The target is a BrnT family toxin.

Target sequence: MIKLIIKRIIWLEEFIEKIYLKHNVKQKEVYEILFGNTLYRFVEKGHRKNENIFVGLGKTPNERYLIVFFVYKKDGSVLVISARDMTKKEKKHYDNEK

Starting nanobody, numbered sequentially along the chain: QVQLVETGGGLVQTGGSLRLSCKASGRTDEIFFMGWFRQAPGKERDFVAKIFWVAGTTTYADSVKGRFTISRDNASNMVYLLMNNLKPEDTAVYYCAAIDFFGTDTTNPERYDYWGQGTQVTVSS

All structures and binding outcomes here are computed predictions, and none has been measured in an experiment.

## Round 1: Gly103 to Pro

The starting nanobody is the first incumbent, the design to beat. Its Gly103, in CDR3, only grazes the target's Phe42 and Val43. With Pro there, the design ranks worse.

Pro103 makes the same faint contact. The binder's Thr59 gains a hydrogen bond to target Glu44 and its Phe102 reaches target Glu90, but its Phe32 loses target Val43. Proline's rigid ring may restrict a backbone that needs glycine's freedom.

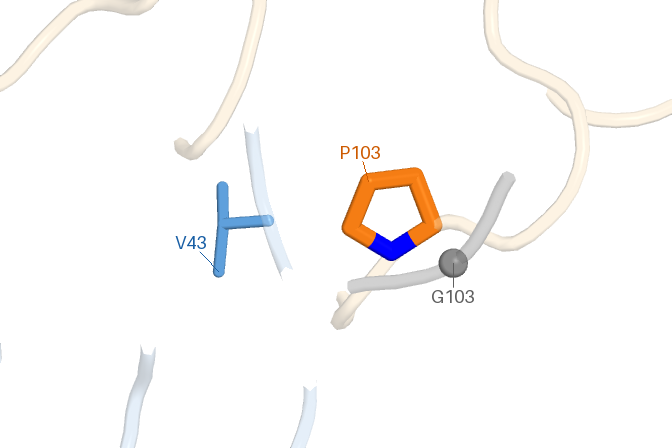
Gly103 to Pro beside target Val43, with the old residue in gray, the new one in orange and the target in blue. The close-ups each come from a single predicted structure, whose polar contacts are dashed; the discussion ignores those that don't recur across predictions.

## Round 2: Phe101 to Tyr

Phe101, in CDR3, rests against Lys89, Glu90 and His93 on a target helix. Changing it to Tyr is predicted to be harmful.

Tyr101 keeps these neighbours and adds a hydrogen bond to His93. The contacts do not explain the setback, though the bond may fail to repay the cost of taking a hydroxyl out of water.

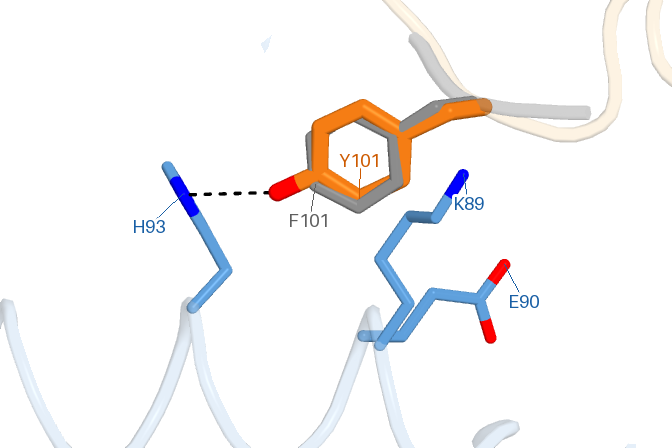
Phe101 to Tyr, with target Lys89, Glu90 and His93.

## Round 3: Phe102 to Pro

Phe102, also in CDR3, lies against Arg41, Val55 and Leu57 on the target's strands and His93 on its helix. With Pro in its place, the nanobody is expected to be a far weaker binder.

The complex no longer has a reliable predicted arrangement. Proline both removes the aromatic ring and constrains the loop, and either could be responsible.

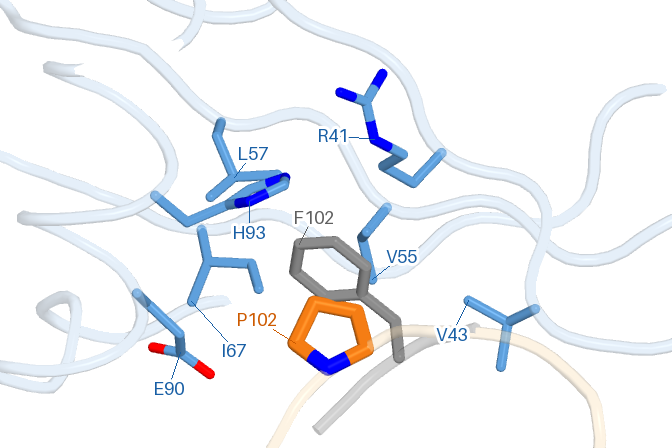
Phe102 to Pro, with target residues including Arg41, Val55, Leu57 and His93.

## Round 4: Phe102 to Ala

Ala trims the same binder residue to a methyl group, removing the ring that meets target Arg41, Val55, Leu57 and His93. The design ranks far worse.

Again the binder cannot be placed with confidence. Alanine lacks proline's backbone constraint, so the missing ring is the likelier common cause.

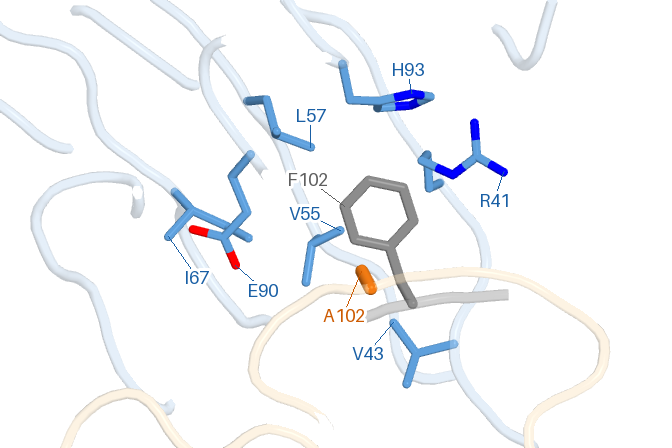
Phe102 to Ala, with target residues including Arg41, Val55, Leu57 and His93.

## Round 5: Asp100 to Gly, Gly103 to Asp

In CDR3, Asp100 forms a salt bridge with target Lys89, while Gly103 brushes target Phe42 and Val43. When Asp100 becomes Gly and Gly103 becomes Asp, the modelled interface deteriorates sharply.

Neither new residue holds a steady contact with the target, so the relocated negative charge does not replace the salt bridge. This round alone cannot divide the blame.

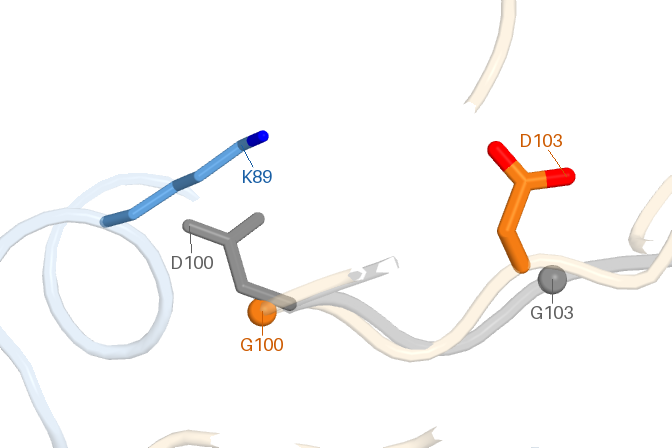
Asp100 to Gly and Gly103 to Asp, with target Lys89.

## Round 6: Phe52 to Tyr, Asp100 to Thr

Phe52, in CDR2, sits on a hydrophobic patch formed by target Val43, Ile53 and Phe69. It becomes Tyr, while the binder's Asp100, the partner of target Lys89, becomes Thr. The pair is predicted to be very harmful.

Tyr52 retains Val43 and Ile53 but loses Phe69, and neutral Thr100 has no lasting contact. A hydroxyl on a greasy surface and a broken salt bridge are both plausible causes.

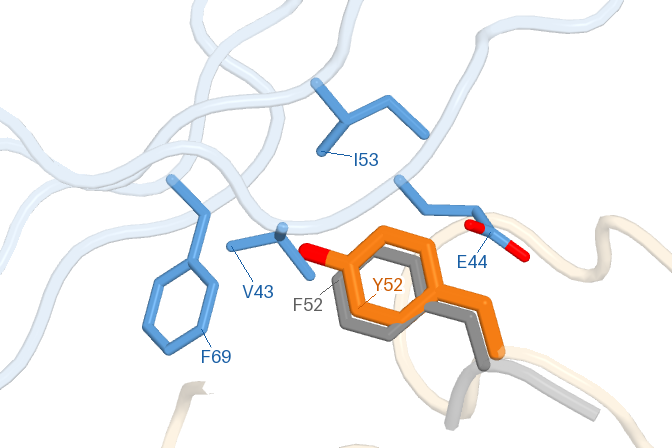
Phe52 to Tyr, with target Val43, Glu44, Ile53 and Phe69.

## Round 7: Gly103 to Asp

Here the binder's Gly103, lightly touching target Phe42 and Val43, becomes Asp on its own. The result is expected to be a weaker binder.

Asp103 finds no stable partner, and as with proline, a side chain may be awkward at this point in the loop. The drop is smaller than in round 5, suggesting that losing Asp100 added to the damage there.

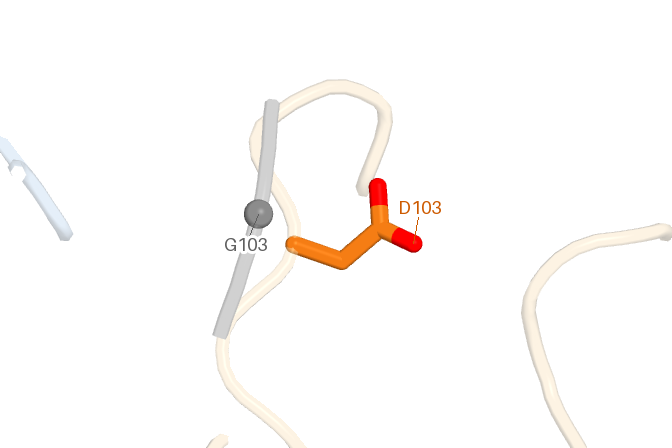
Gly103 to Asp, with no target residue near enough to be drawn.

## Round 8: Phe101 to Leu, Gly103 to Ala

The binder's Phe101, which spans target Lys89, Glu90 and His93, becomes Leu, and its Gly103, at the edge of target Phe42 and Val43, becomes Ala. This variant ranks far below the incumbent.

Leu101 reaches only Glu90, and Ala103 makes no steady contact. Although the binder's Asp100 now leans on Lys89, its Phe32 loses target Val43 and its Phe102 loses target Val55. Leucine may cover the helix too poorly, or alanine may displace the loop.

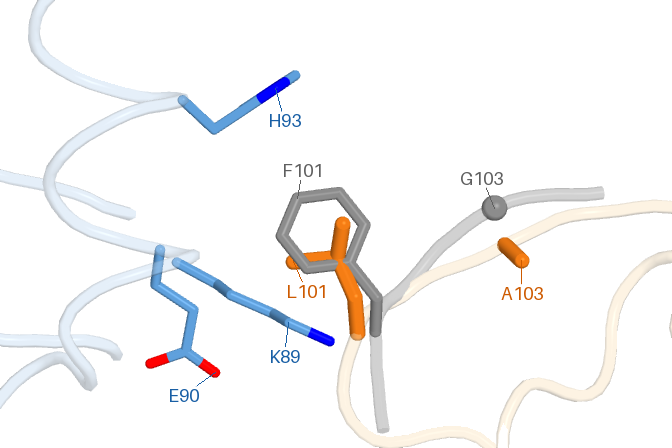
Phe101 to Leu and Gly103 to Ala, with target Lys89, Glu90 and His93.

## Round 9: Phe102 to Asn

Polar Asn replaces the binder's Phe102 among target Arg41, Val55, Leu57 and His93. The substitution is predicted to be severely harmful.

No trustworthy pose emerges. A small amide is probably a poor match for Val55 and Leu57, consistent with this site needing a large nonpolar group.

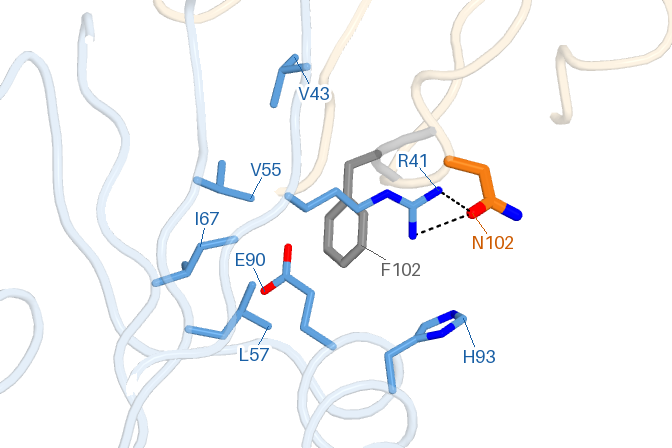
Phe102 to Asn, with target residues including Arg41, Val55, Leu57 and His93.

## Round 10: Phe33 to His

Phe33, in CDR1, lies against Val43 and Glu44 on a target strand. With His there, the design ranks better and becomes the incumbent.

His33 touches both residues only lightly, so added contact does not explain the gain. A smaller, more polar ring may be more comfortable beside charged Glu44.

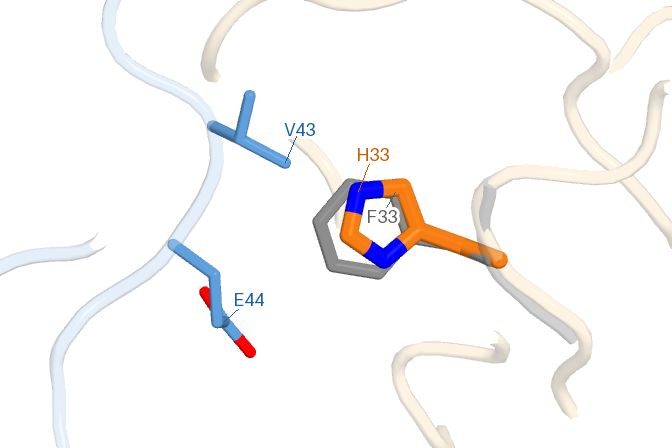
Phe33 to His, with target Val43 and Glu44.

## Round 11: Phe102 to Pro, Asp113 to Asn

In the His33 incumbent, Phe102 still meets target Arg41, Val55, Leu57 and His93, while Asp113, in CDR3, just skims target Lys89. They become Pro and Asn, respectively. The modelled interface deteriorates greatly.

Pro102 keeps Arg41 and Val55 but loses Leu57 and His93, and Asn113 stays in slight contact with Lys89. The binder's Phe32 gains target Ile67, and its Gly103 forms a backbone hydrogen bond with the backbone of target Phe42. Earlier rounds make the lost ring the main suspect.

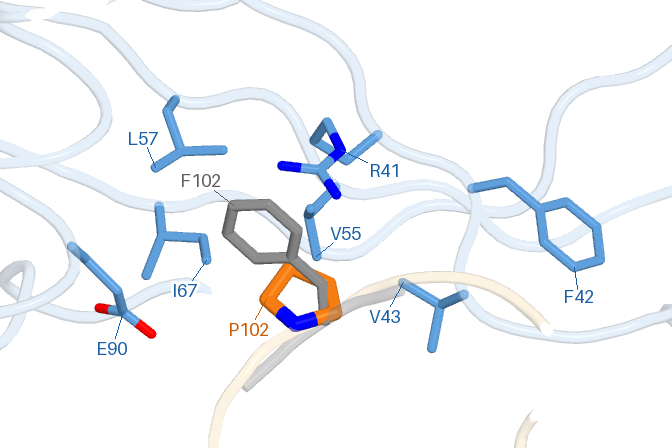
Phe102 to Pro, with target residues including Arg41, Phe42, Val55 and Leu57.

## Round 12: Phe102 to Pro with His33

Pro now replaces the binder's Phe102 at target Arg41, Val55, Leu57 and His93, with Asp113 left intact. This nanobody is expected to be a much weaker binder than the incumbent.

Pro102 again reaches only Arg41 and Val55. The Gly103 backbone bond to target Phe42 reappears, the binder's His33 hydrogen-bonds to the backbone of target Val43, and its Phe32 meets target Val55. These additions apparently cannot make up for the ring, and Pro102 alone is enough to produce a large drop like that of round 11.

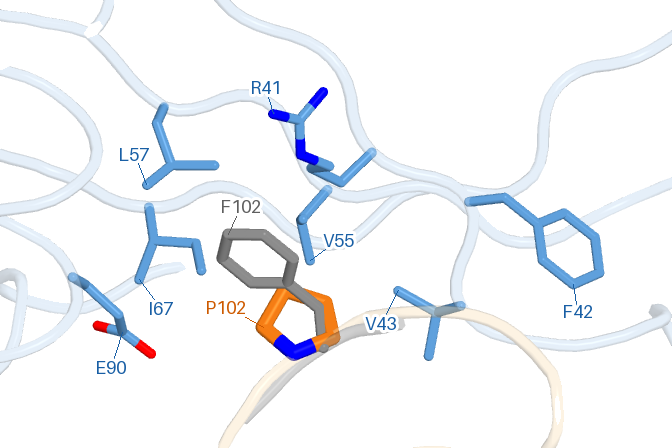
Phe102 to Pro in the His33 design, with target residues including Arg41, Phe42, Val43, Val55 and Leu57.

## Round 13: Phe32 to Ile

Phe32, in CDR1, contacts target Val43 and Phe69. Changing it to Ile is predicted to be harmless but no real help, and the incumbent stays.

Ile32 keeps Phe69 and gives up Val43, while the binder's Phe102 picks up target Ile67. The position seems to tolerate a hydrophobic side chain without a ring.

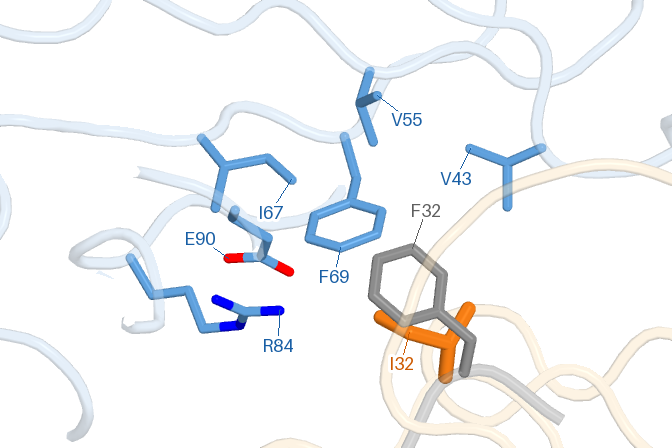
Phe32 to Ile, with target residues including Val43, Ile67 and Phe69.

## Round 14: Phe32 to Tyr

Tyr adds a hydroxyl to the binder's Phe32, whose ring lies on target Val43 and Phe69. The modelled interface improves, and Tyr32 joins His33 in the incumbent.

Tyr32 preserves both hydrophobic contacts and extends to Glu90 on the target helix, forming a hydrogen bond. That link probably explains the gain. A charged carboxylate is a good partner for a hydroxyl, which may be why tyrosine fares better here than beside His93 in round 2.

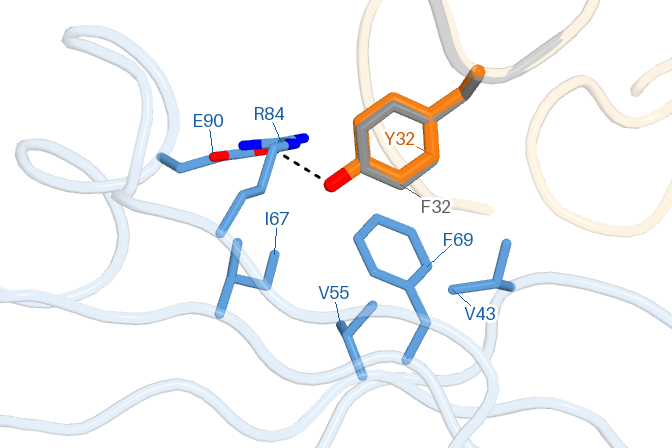
Phe32 to Tyr, with target residues including Val43, Phe69 and Glu90.

## Round 15: Pro109 to Glu

Pro109, in CDR3, has no consistent contact with the target. With Glu there, the design ranks about the same, and the substitution is not carried forward.

Glu109 also stays clear of the target, so its charge presumably has little to act on.

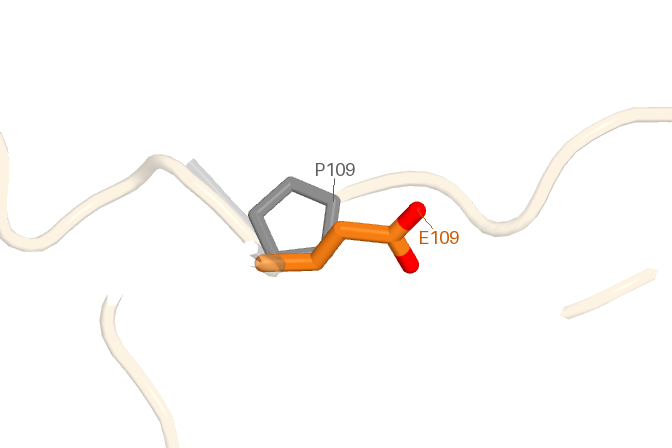
Pro109 to Glu, with no target residue within drawing range.

## Round 16: Asp100 to Lys, Phe102 to Gly

The binder's Asp100, paired with target Lys89, becomes Lys. Its Phe102, set among target Arg41, Val55, Leu57 and His93, becomes Gly. The combination ranks far worse.

The predicted pose is too uncertain to read contacts from. Lys100 could repel Lys89 and Gly102 has no side chain to fill its site, but their effects cannot be separated.

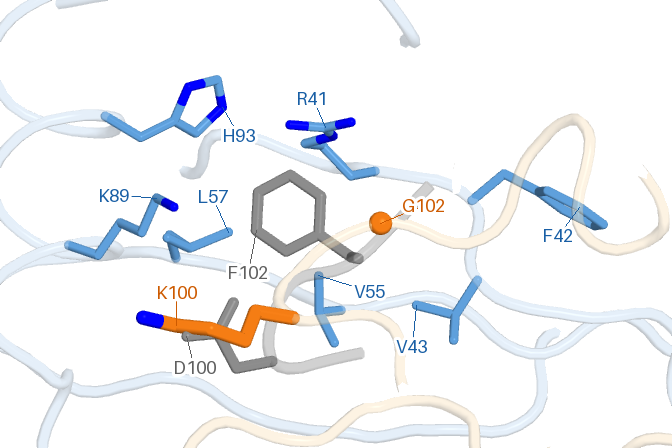
Asp100 to Lys and Phe102 to Gly, with target residues including Arg41, Val55, Leu57, Lys89 and His93.

## Round 17: Val54 to Ala, Asp113 to Val

Val54, in CDR2, nestles against target Phe69 and Ile81, and the binder's Asp113 is in marginal contact with target Lys89. Changing them to Ala and Val, respectively, is predicted to be harmful.

Ala54 scarcely reaches its hydrophobic neighbours, and Val113 has no steady contact. Thinner packing, the loss of a negative charge near Lys89, or both could be responsible.

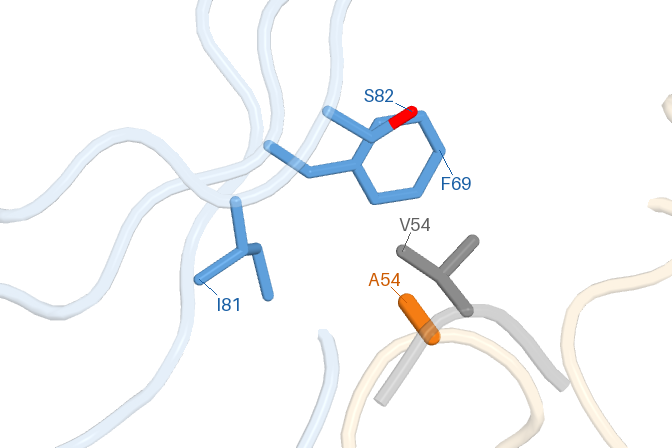
Val54 to Ala, with target Phe69, Ile81 and Ser82.

## Round 18: Trp53 to Leu, Thr104 to Glu

Neither Trp53 in CDR2 nor Thr104 in CDR3 touches the target consistently. With Leu at 53 and Glu at 104, the nanobody is expected to be a stronger binder and becomes the incumbent.

Leu53 still makes no steady contact, but Glu104 lies against target Phe42. The binder's Gly103 forms a backbone-to-backbone hydrogen bond with Phe42, this time with Phe102 in place, and its Thr59 hydrogen-bonds to target Lys45. CDR3 may be better seated along the target strand, though neither substitution can be credited alone.

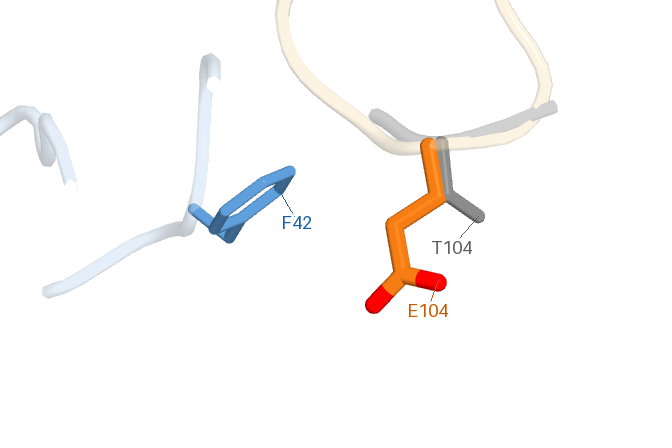
Thr104 to Glu, with target Phe42.

## What this target wants from a binder

The best design carries Phe32 to Tyr, Phe33 to His, Trp53 to Leu and Thr104 to Glu. It ranks far better than the start, and its interface is predicted with confidence.

Final sequence: QVQLVETGGGLVQTGGSLRLSCKASGRTDEIYHMGWFRQAPGKERDFVAKIFLVAGTTTYADSVKGRFTISRDNASNMVYLLMNNLKPEDTAVYYCAAIDFFGEDTTNPERYDYWGQGTQVTVSS

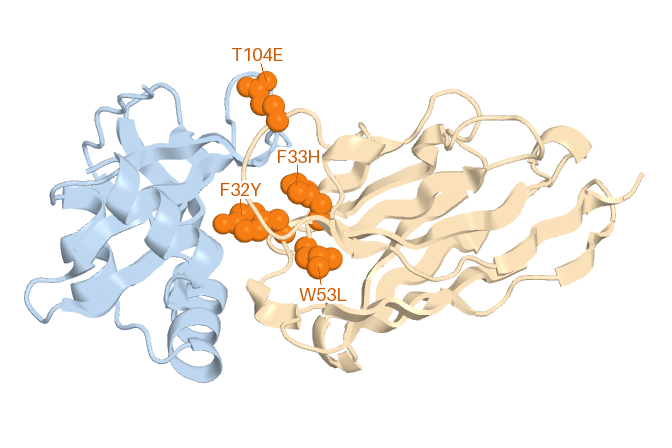
The whole final complex, with the target in pale blue, the binder in pale orange and the side chains that differ from the start as orange spheres.

Above all, the predictions favor a large hydrophobic ring at binder position 102, against target Arg41, Val55, Leu57 and His93. They also favor keeping Phe101 on the target helix and Gly103 beside the strand at target Phe42. Binder Phe52 and Val54 cover the hydrophobic surface around target Phe69 and appear worth keeping, although each was changed only alongside another residue.

Around this core, the predictions favor well-matched polar groups. Binder Tyr32 combines hydrophobic packing with a hydrogen bond to target Glu90, and His33 does better than Phe beside target Glu44. Glu104 is supported only together with Leu53. In the final model, binder Asp100 and Asp113 form salt bridges with target Lys89, which argues for acidic side chains at both positions. Binder Lys50 pairs with target Glu44 but was never varied.

The changes that the predictions disfavor are shrinking Phe102, giving position 103 a side chain, and removing the negative charge facing target Lys89, though the last was tested only in combinations. An extra hydrogen bond, as with Tyr101, does not by itself ensure better predicted binding.